User: The target is ribonuclease H from the Bacteroidota/Chlorobiota group: MGDKLEAYTDGTSLGNPGPGAFSIILIYERAPIVLSRAFRKTTNNRMELMAVVETLNFCKNNNIKYVKIYTDSQLVAKAINEGWLERWNRNGWKTSAKQNVMNIDLWKQFLHYRNFVQPEILWVPGHSGNTYNEKADKIAKQKAKEDAIEIDYGFEQEHISFFD

The starting nanobody, numbered sequentially along its chain: EVQLQASGGGFVQPGGSLRLSCAASGSTISNKDVGWFRQAPGKEREFVSAIVDYPGETSYYADSVKGRFTISRDNSKNTVYLQMNSLRAEDTATYYCAPFSGVTGYPYPLYWGQGTQVTVSS

This is the structural model for those sequences.
């Protein structure tokens, strides 16, 4: 069970910023599980990263210690696999050009959940014919069109917590 | 897999108190994000309260219950509690506990277990 969980993730937005959504297809036990959520104003990169972080949160909550995560986001894959995240954490969340790293809130959550779950992040090219990645893309696009009414608090209202 | 079971409902007069329990089995409840939700007949299920692990153990409440309800976790009993004080008729509902997402700030329970009925009536 825990050694075999695979997650196919996608994030999209209908503007940048604009309505957006993420989707996660979990190959968990025998039946796939779909997790998806839409937000009225967000970015493509936020939705790509949020899908990965939410996958780790799902795993933590279900005592799954290892997960293989497929993403077509080069930013997410490189940040995790090439040591960028560790450098940012050490240097106060600055890029090499001394600009603030984007989406620090989600990266900090990723680091927190990685204390409980060992992710293996695998990059896949977008629109490559991978059936689960294509399904994740379609789900996210439909969700963004139909259900994008909720608030991405980390993007819209930095000083307001959930439920305030 | 963590399995969550809500219990502790009952019949109570307005102004009374109840404590609901969300017992976990199959694994520990520590460091898990857990939410309480309720559904009255003919209404949509709504958020009541959550306890989340990040940024540190933090509790959240719907505006309608702030100051009256308190969520807590007891790791030694593998249970999350919802202490409900100053109950009102509008608190009458079936109460459910379920996995909650501290990432999105929204619930994502795939399977709602059996809830526990709370009835507030004079």
């Amino acid at each position: 069970m825990g050694d075999k969980l695979e997650a196919y993730t996608d994030g999209t937005s209908l503007g940048n910023p604009g309505p957006g959504a993420f989707s996660i297809i979990l190959i968990y036990e025998r039946a796939p599980i779909v997790l998806s959520r839409a937000f009225r104003k967000t970015t493509n990169n936020r939705m790509e990263l949020m899908a990965v972080v939410e996958t780790l949160n799902f795993c933590k909550n279900n005592n799954i210690k290892y997960v293989k995560i497929y993403t077509d986001s080069q930013l997410v894959a490189k940040a995790i696999n090439e040591g960028w995240l560790e450098r940012w954490n050490r240097n106060g969340w600055k890029t090499s050009a001394k600009q603030n790293v984007m989406n620090i809130d989600l990266w900090k959550q990723f680091l927190h959940y990685r204390n409980f779950v060992q992710p293996e992040i695998l990059w896949v090219p977008g629109h490559s014919g991978n059936t689960y990645n294509e399904k994740a893309d379609k789900i996210a696009k439909q969700k963004a069109k139909e259900d994008a009414i909720e608030i991405d608090y980390g993007f819209e209202q930095e000083h307001i917590s959930f439920f305030d | 897999e963590v399995q969550l079971q809500a219990s502790g409902g009952g019949f109570v007069q307005p102004g009374g108190s109840l404590r609901l329990s969300c017992a976990a089995s199959g694994s520990t409840i520590s460091n898990k994000d857990v939410g309480w939700f309720r559904q009255a007949p003919g209404k949509e299920r709504e958020f009541v309260s959550a306890i989340v692990d990040y940024p540190g153990e933090t509790s959240y409440y719907a505006d309608s219950v702030k100051g009256r309800f308190t969520i807590s976790r007891d790791n030694s009993k593998n249970t999350v509690y919802l202490q409900m004080n100053s109950l009102r008729a509008e608190d009458t509902a079936t109460y459910y506990c379920a996995p909650f997402s501290g990432v999105t700030g929204y619930p994502y329970p795939l399977y709602w277990g059996q809830g526990t009925q709370v009835t507030v009536s004079s």

All structures and binding effects here come from computational prediction, not from laboratory measurement.

Would p.Val103Ile hurt how this binder sticks to the target?

Model: Yes, it's predicted to hurt. The binder's Val103, in CDR3, nestles against the target's helical residues Val53, Glu54, Asn57 and Tyr113. Isoleucine adds just one carbon, yet the binder can no longer be placed reliably, so there are no new contacts to explain the loss.

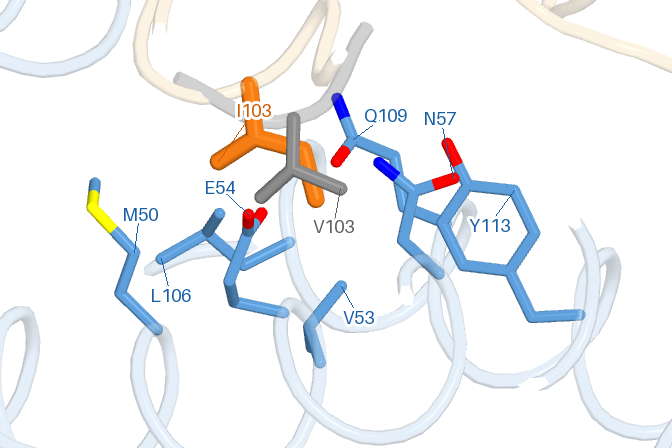
The p.Val103Ile edit near target Val53, Asn57 and Tyr113, with the old side chain gray, the new one orange and target residues blue. Dashes in these pictures mark polar contacts in a single prediction; some don't hold up in repeat predictions, and the text doesn't count them.

User: Does p.Asn31Ala make this a better binder?

Model: No, it's predicted to be a far worse one. Asn31, in CDR1, makes a backbone hydrogen bond to target Lys60 and rests against target Phe116. With alanine, the binding position is uncertain. Alanine retains the backbone groups, so the asparagine side chain may matter for packing or loop shape.

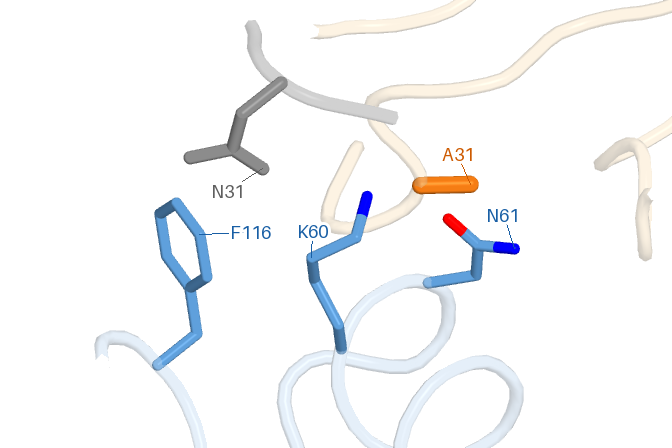
The p.Asn31Ala variant laid onto the earlier pose, near target Lys60, Asn61 and Phe116.

User: Does p.Val103Thr strengthen or weaken the complex?

Model: It weakens the modelled complex, leaving no dependable arrangement. Threonine resembles valine in shape but trades a methyl for a hydroxyl, probably a poor match for the nonpolar surfaces of target Val53 and Tyr113.

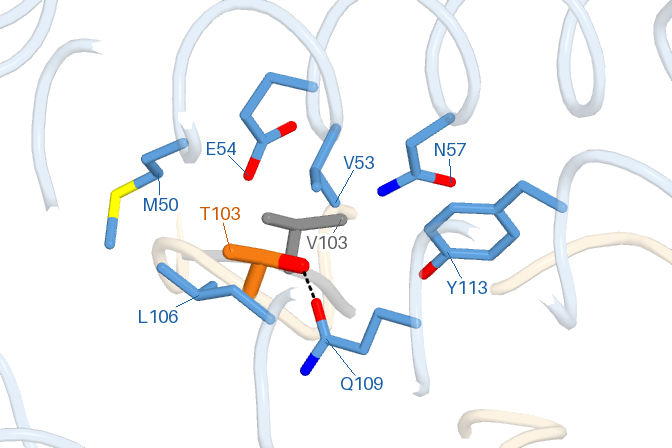
The p.Val103Thr edit beside target Val53, Glu54, Asn57 and Tyr113.

User: Would p.Tyr108His hurt binding?

Model: No, it's actually expected to help. In CDR3, Tyr108 lies against target Leu35, Glu54 and Phe58 and hydrogen-bonds to Asn57. Histidine still touches Glu54 and Phe58 but bonds to Glu54 instead, suggesting that a smaller polar ring suits this spot. Although binder Lys32 loses its bond to target Asn63, this becomes the best design so far.

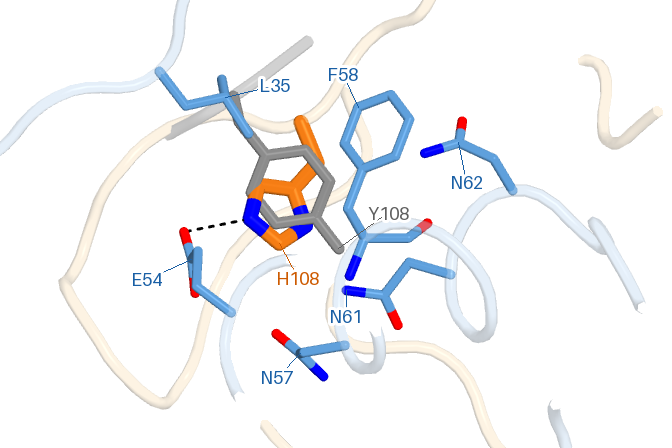
The p.Tyr108His edit near target Glu54, Asn57 and Phe58, with the old binder laid onto the new pose.

User: Does p.Thr104Val make that design a better binder?

Model: No, a much worse one, by prediction. Thr104, in CDR3, contacts Phe22 on a target strand, while the valine variant has no convincing placement. The two side chains are similar in size, which points to a role for threonine's hydroxyl.

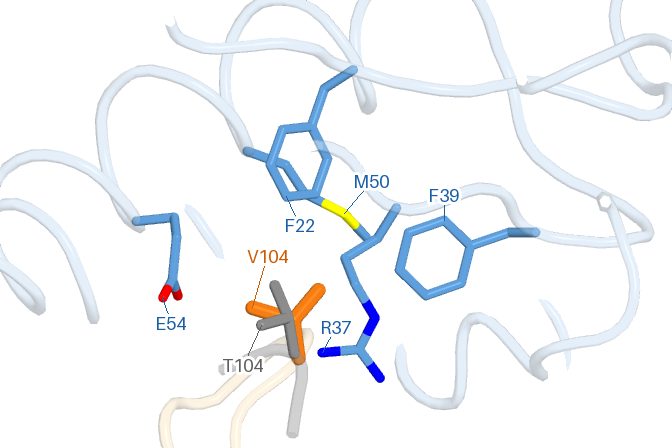
The p.Thr104Val edit among target Phe22, Arg37 and Glu54.

User: Does p.Pro109Lys strengthen or weaken the complex?

Model: It's predicted to do neither. Pro109, in CDR3, has no lasting target contact, and lysine only grazes target Arg37. Binder Tyr60 and Tyr106 gain contacts, while binder Asp33 and Phe100 lose backbone hydrogen bonds to target Asn61. These changes may cancel out, and proline stays.

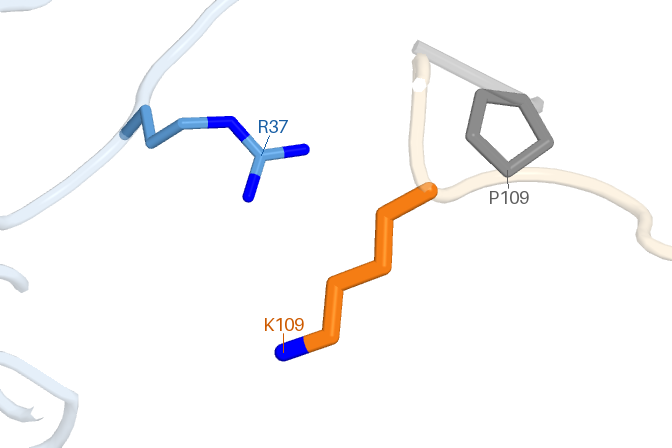
The p.Pro109Lys edit near target Arg37, with the old binder laid onto the new pose.

User: Would p.Gly105Asp hurt how the binder sticks?

Model: No, the prediction shows no real effect. Gly105, in CDR3, has no regular partner. Aspartate forms a salt bridge with target Lys143 but approaches target Asp147, whose like charge may offset the gain. The binder also shifts: its Asp33 gains hydrogen bonds to target Asn57 and Asn61, while its Ser101 loses those to target Glu54 and Asn57. Glycine stays.

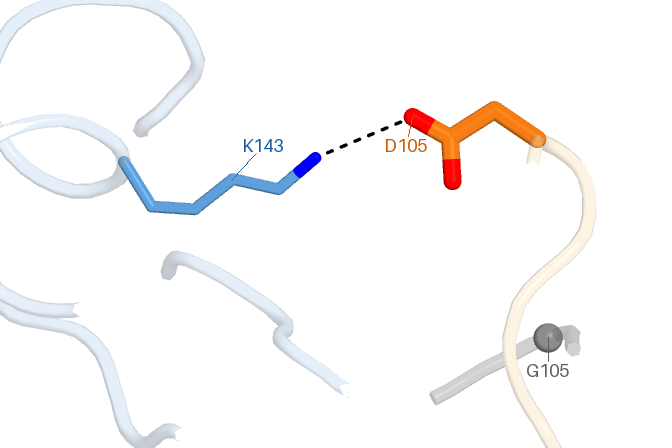
The p.Gly105Asp edit near target Lys143, with the old binder laid onto the new pose.

User: Does p.Thr104Lys make this a better binder?

Model: No, it's computed to be far worse, with no trustworthy pose. A long, positive side chain probably fits badly where threonine meets target Phe22, close to the positive Arg37. Together with the valine variant, this suggests the position needs to be both small and polar.

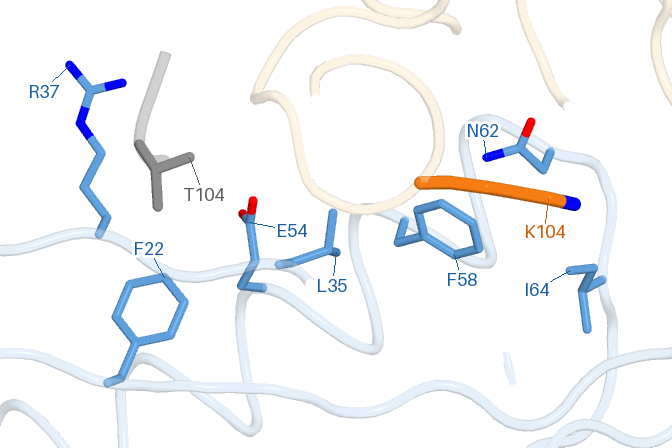
The p.Thr104Lys variant laid onto the earlier pose, near target Phe22, Arg37 and Glu54.

User: Does p.Asp33Glu + p.Gly105Arg strengthen or weaken the complex?

Model: It strengthens the predicted complex. In CDR1, Asp33 makes a backbone hydrogen bond to target Asn61, whereas the longer glutamate bonds to target Asn57 and Tyr113. Arg105 lies against target Tyr153 and Phe162, aromatic surfaces that glycine leaves unused. Binder Lys32 also regains its bond to target Asn63. Neither edit can be credited alone, and both carry forward.

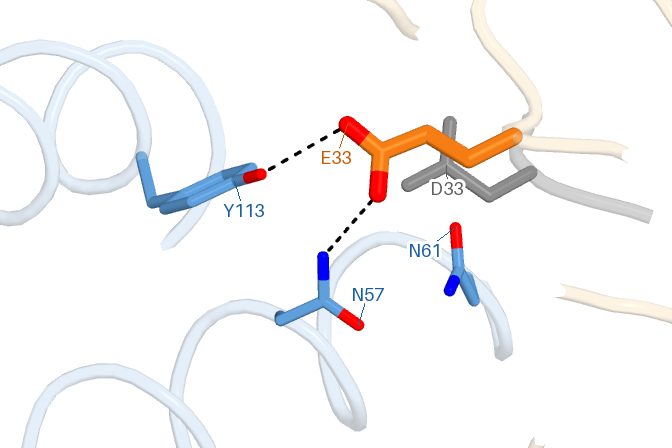
The p.Asp33Glu edit beside target Asn57, Asn61 and Tyr113.

User: Would p.Lys32Leu hurt binding?

Model: No, the prediction is that it helps. Lys32, in CDR1, hydrogen-bonds to target Asn63 and the backbone of Asn61, while leucine holds no consistent contact. However, binder Ser27 now touches and bonds to Asn63, and binder Ser30 gains a backbone hydrogen bond to target Lys60. The benefit may come from the loop settling differently. Leucine is kept.

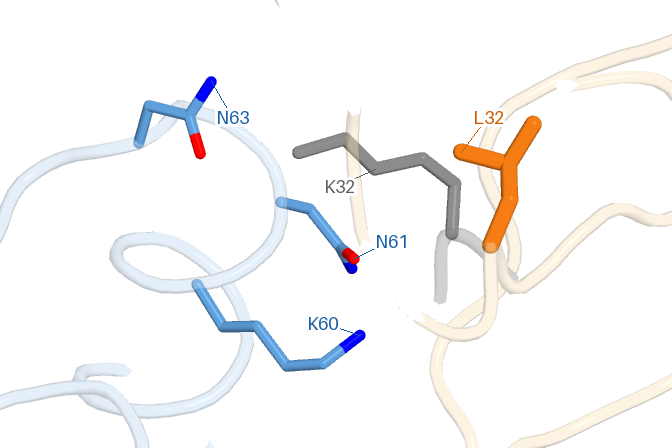
The p.Lys32Leu edit near target Lys60, Asn61 and Asn63.

User: Does p.Val103Ile make the best design so far a better binder?

Model: Yes, this time it's predicted to. Isoleucine keeps valine's contacts with target Val53, Asn57 and Tyr113 and also reaches Met50, though binder Tyr106 loses touch with target Glu150. The same edit is unfavorable in the starting design, so the intervening edits may position the loop to accommodate the extra carbon. Isoleucine carries forward.

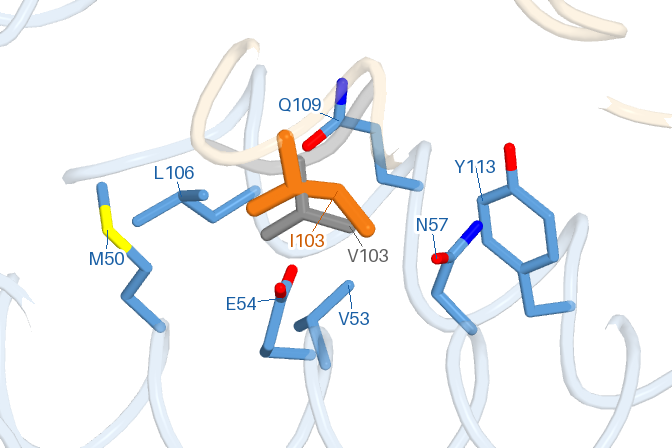
The p.Val103Ile edit among target Met50, Val53, Asn57 and Tyr113.

User: Does p.Glu33Tyr strengthen or weaken the complex?

Model: It's expected to weaken it greatly. Glu33 now forms a salt bridge with target Lys60 besides bonding to Asn57 and Tyr113. Tyrosine removes the charge and adds a bulky ring, probably disrupting that network, and the variant cannot be positioned with confidence.

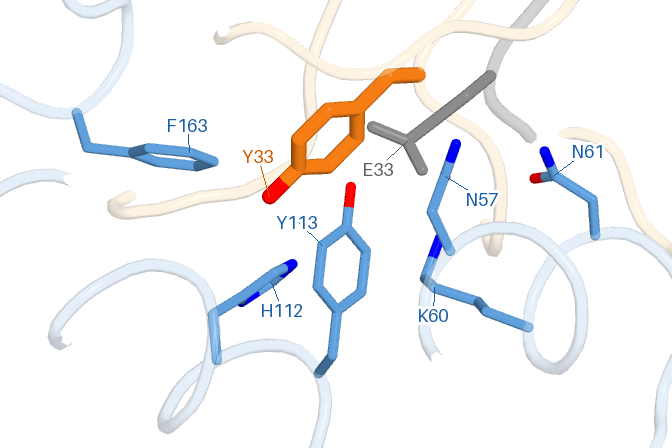
The p.Glu33Tyr edit beside target Asn57, Lys60 and Tyr113.

User: Would p.Glu33Asp + p.Tyr106Arg hurt how the binder sticks?

Model: Yes, predicted binding suffers. The shorter Asp33 only brushes target Asn57, Asn61 and Tyr113, losing glutamate's hydrogen bonds and salt bridge. In CDR3, Tyr106 leans on and hydrogen-bonds to target Arg37. Arginine gains a salt bridge with target Glu150 but puts a like charge beside Arg37. Binder Ser27 and Ser30 also lose their bonds, although Ser101 gains one. Either edit could be responsible, and neither is kept.

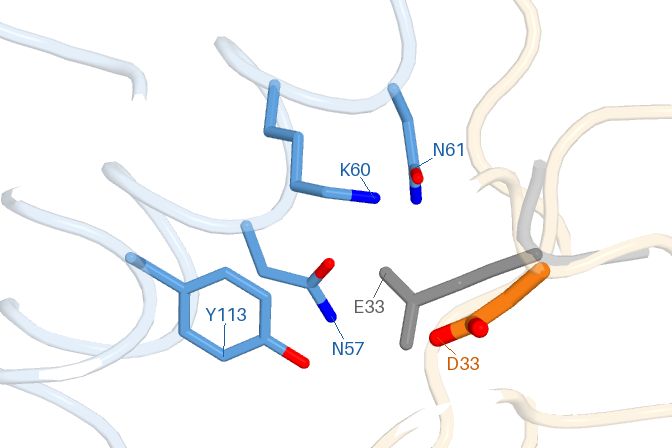
The p.Glu33Asp edit near target Asn57, Lys60, Asn61 and Tyr113.

User: Does p.Ser101Tyr make this a better binder?

Model: No, it's modelled as far worse. Ser101, in CDR3, hydrogen-bonds to Glu54 on a target helix. Tyrosine carries its hydroxyl much farther out, on a ring that may not fit, and no clear binding arrangement emerges.

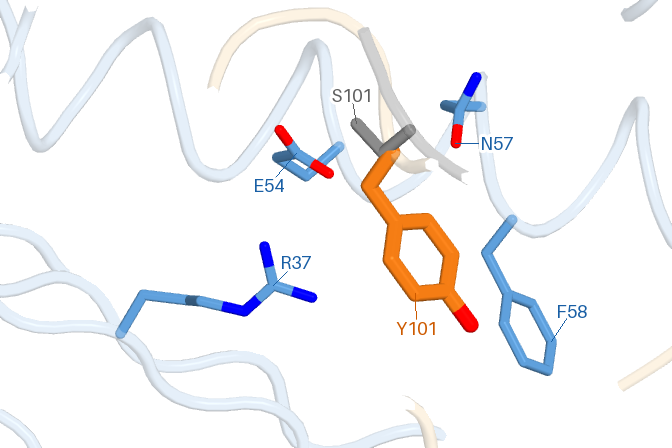
The p.Ser101Tyr edit among target Arg37, Glu54, Asn57 and Phe58.

User: Does p.Ser101Leu strengthen or weaken the complex?

Model: It sharply weakens the predicted complex, again leaving the pose in doubt. Leucine's side chain cannot replace serine's bond to target Glu54. Both replacements are larger than serine, so crowding may matter as well.

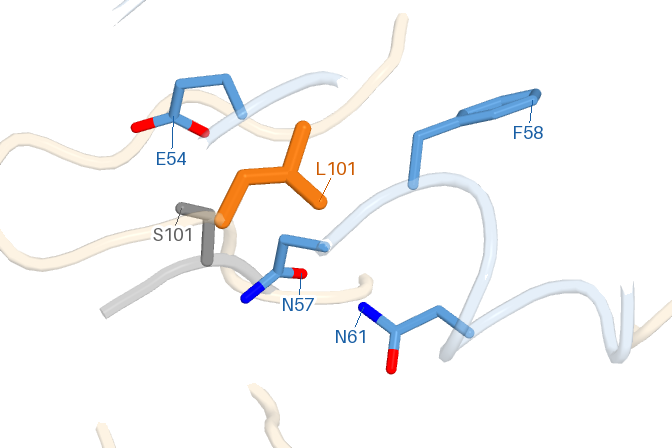
The p.Ser101Leu edit beside target Glu54, Asn57 and Phe58.

User: Would p.Tyr54Pro hurt binding?

Model: Yes, it's predicted to hurt badly. The binder's Tyr54, in CDR2, lies along Lys108, Gln109 and His112 of a target helix. Proline maintains none of these contacts and may also distort the loop. Elsewhere, some contacts form, but binder Ser27, Ile29 and Ser30 each lose an interaction. Tyrosine stays.

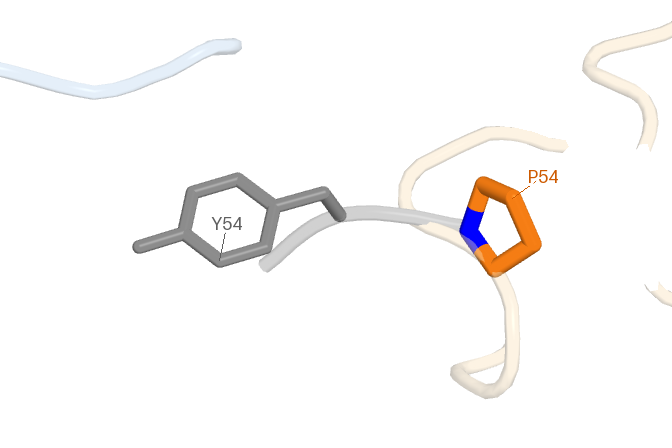
The p.Tyr54Pro edit, with the old binder laid onto the new pose.

User: Which design is best overall?

Model: The one carrying p.Lys32Leu + p.Asp33Glu + p.Val103Ile + p.Gly105Arg + p.Tyr108His, which is predicted to bind far better than the start, with a confidently modelled interface.

Its sequence is: EVQLQASGGGFVQPGGSLRLSCAASGSTISNLEVGWFRQAPGKEREFVSAIVDYPGETSYYADSVKGRFTISRDNSKNTVYLQMNSLRAEDTATYYCAPFSGITRYPHPLYWGQGTQVTVSS

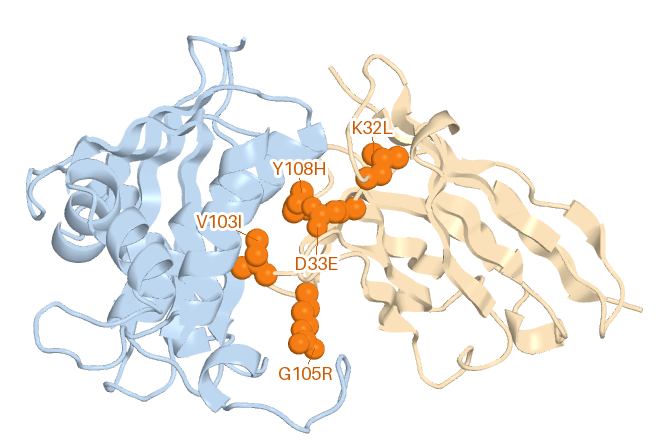
The final complex, with the target pale blue, the binder pale orange and side chains that differ from the start as orange spheres.

User: What does this target want from a binder?

Model: In CDR3, the predictions favor small hydroxyl-bearing residues at 101 and 104, both bonding to target Glu54 in the final design. They favor a hydrophobic residue at 103 against target Val53 and Tyr113, with isoleucine preferred only alongside the other edits. Histidine suits 108, where it ends up against target Phe58 and bonded to Asn57 and Asn61.

In CDR1, they favor glutamate at 33, reaching target Asn57, Lys60 and Tyr113, though its gain is seen only together with CDR3's Arg105. They also favor Asn31 and Leu32, and in CDR2 the broad ring of Tyr54.

They argue against bulk at binder position 101, valine or lysine at 104, threonine at 103, tyrosine at 33, alanine at 31 and proline at 54. Neither variant that adds a salt bridge beside a like charge improves predicted binding.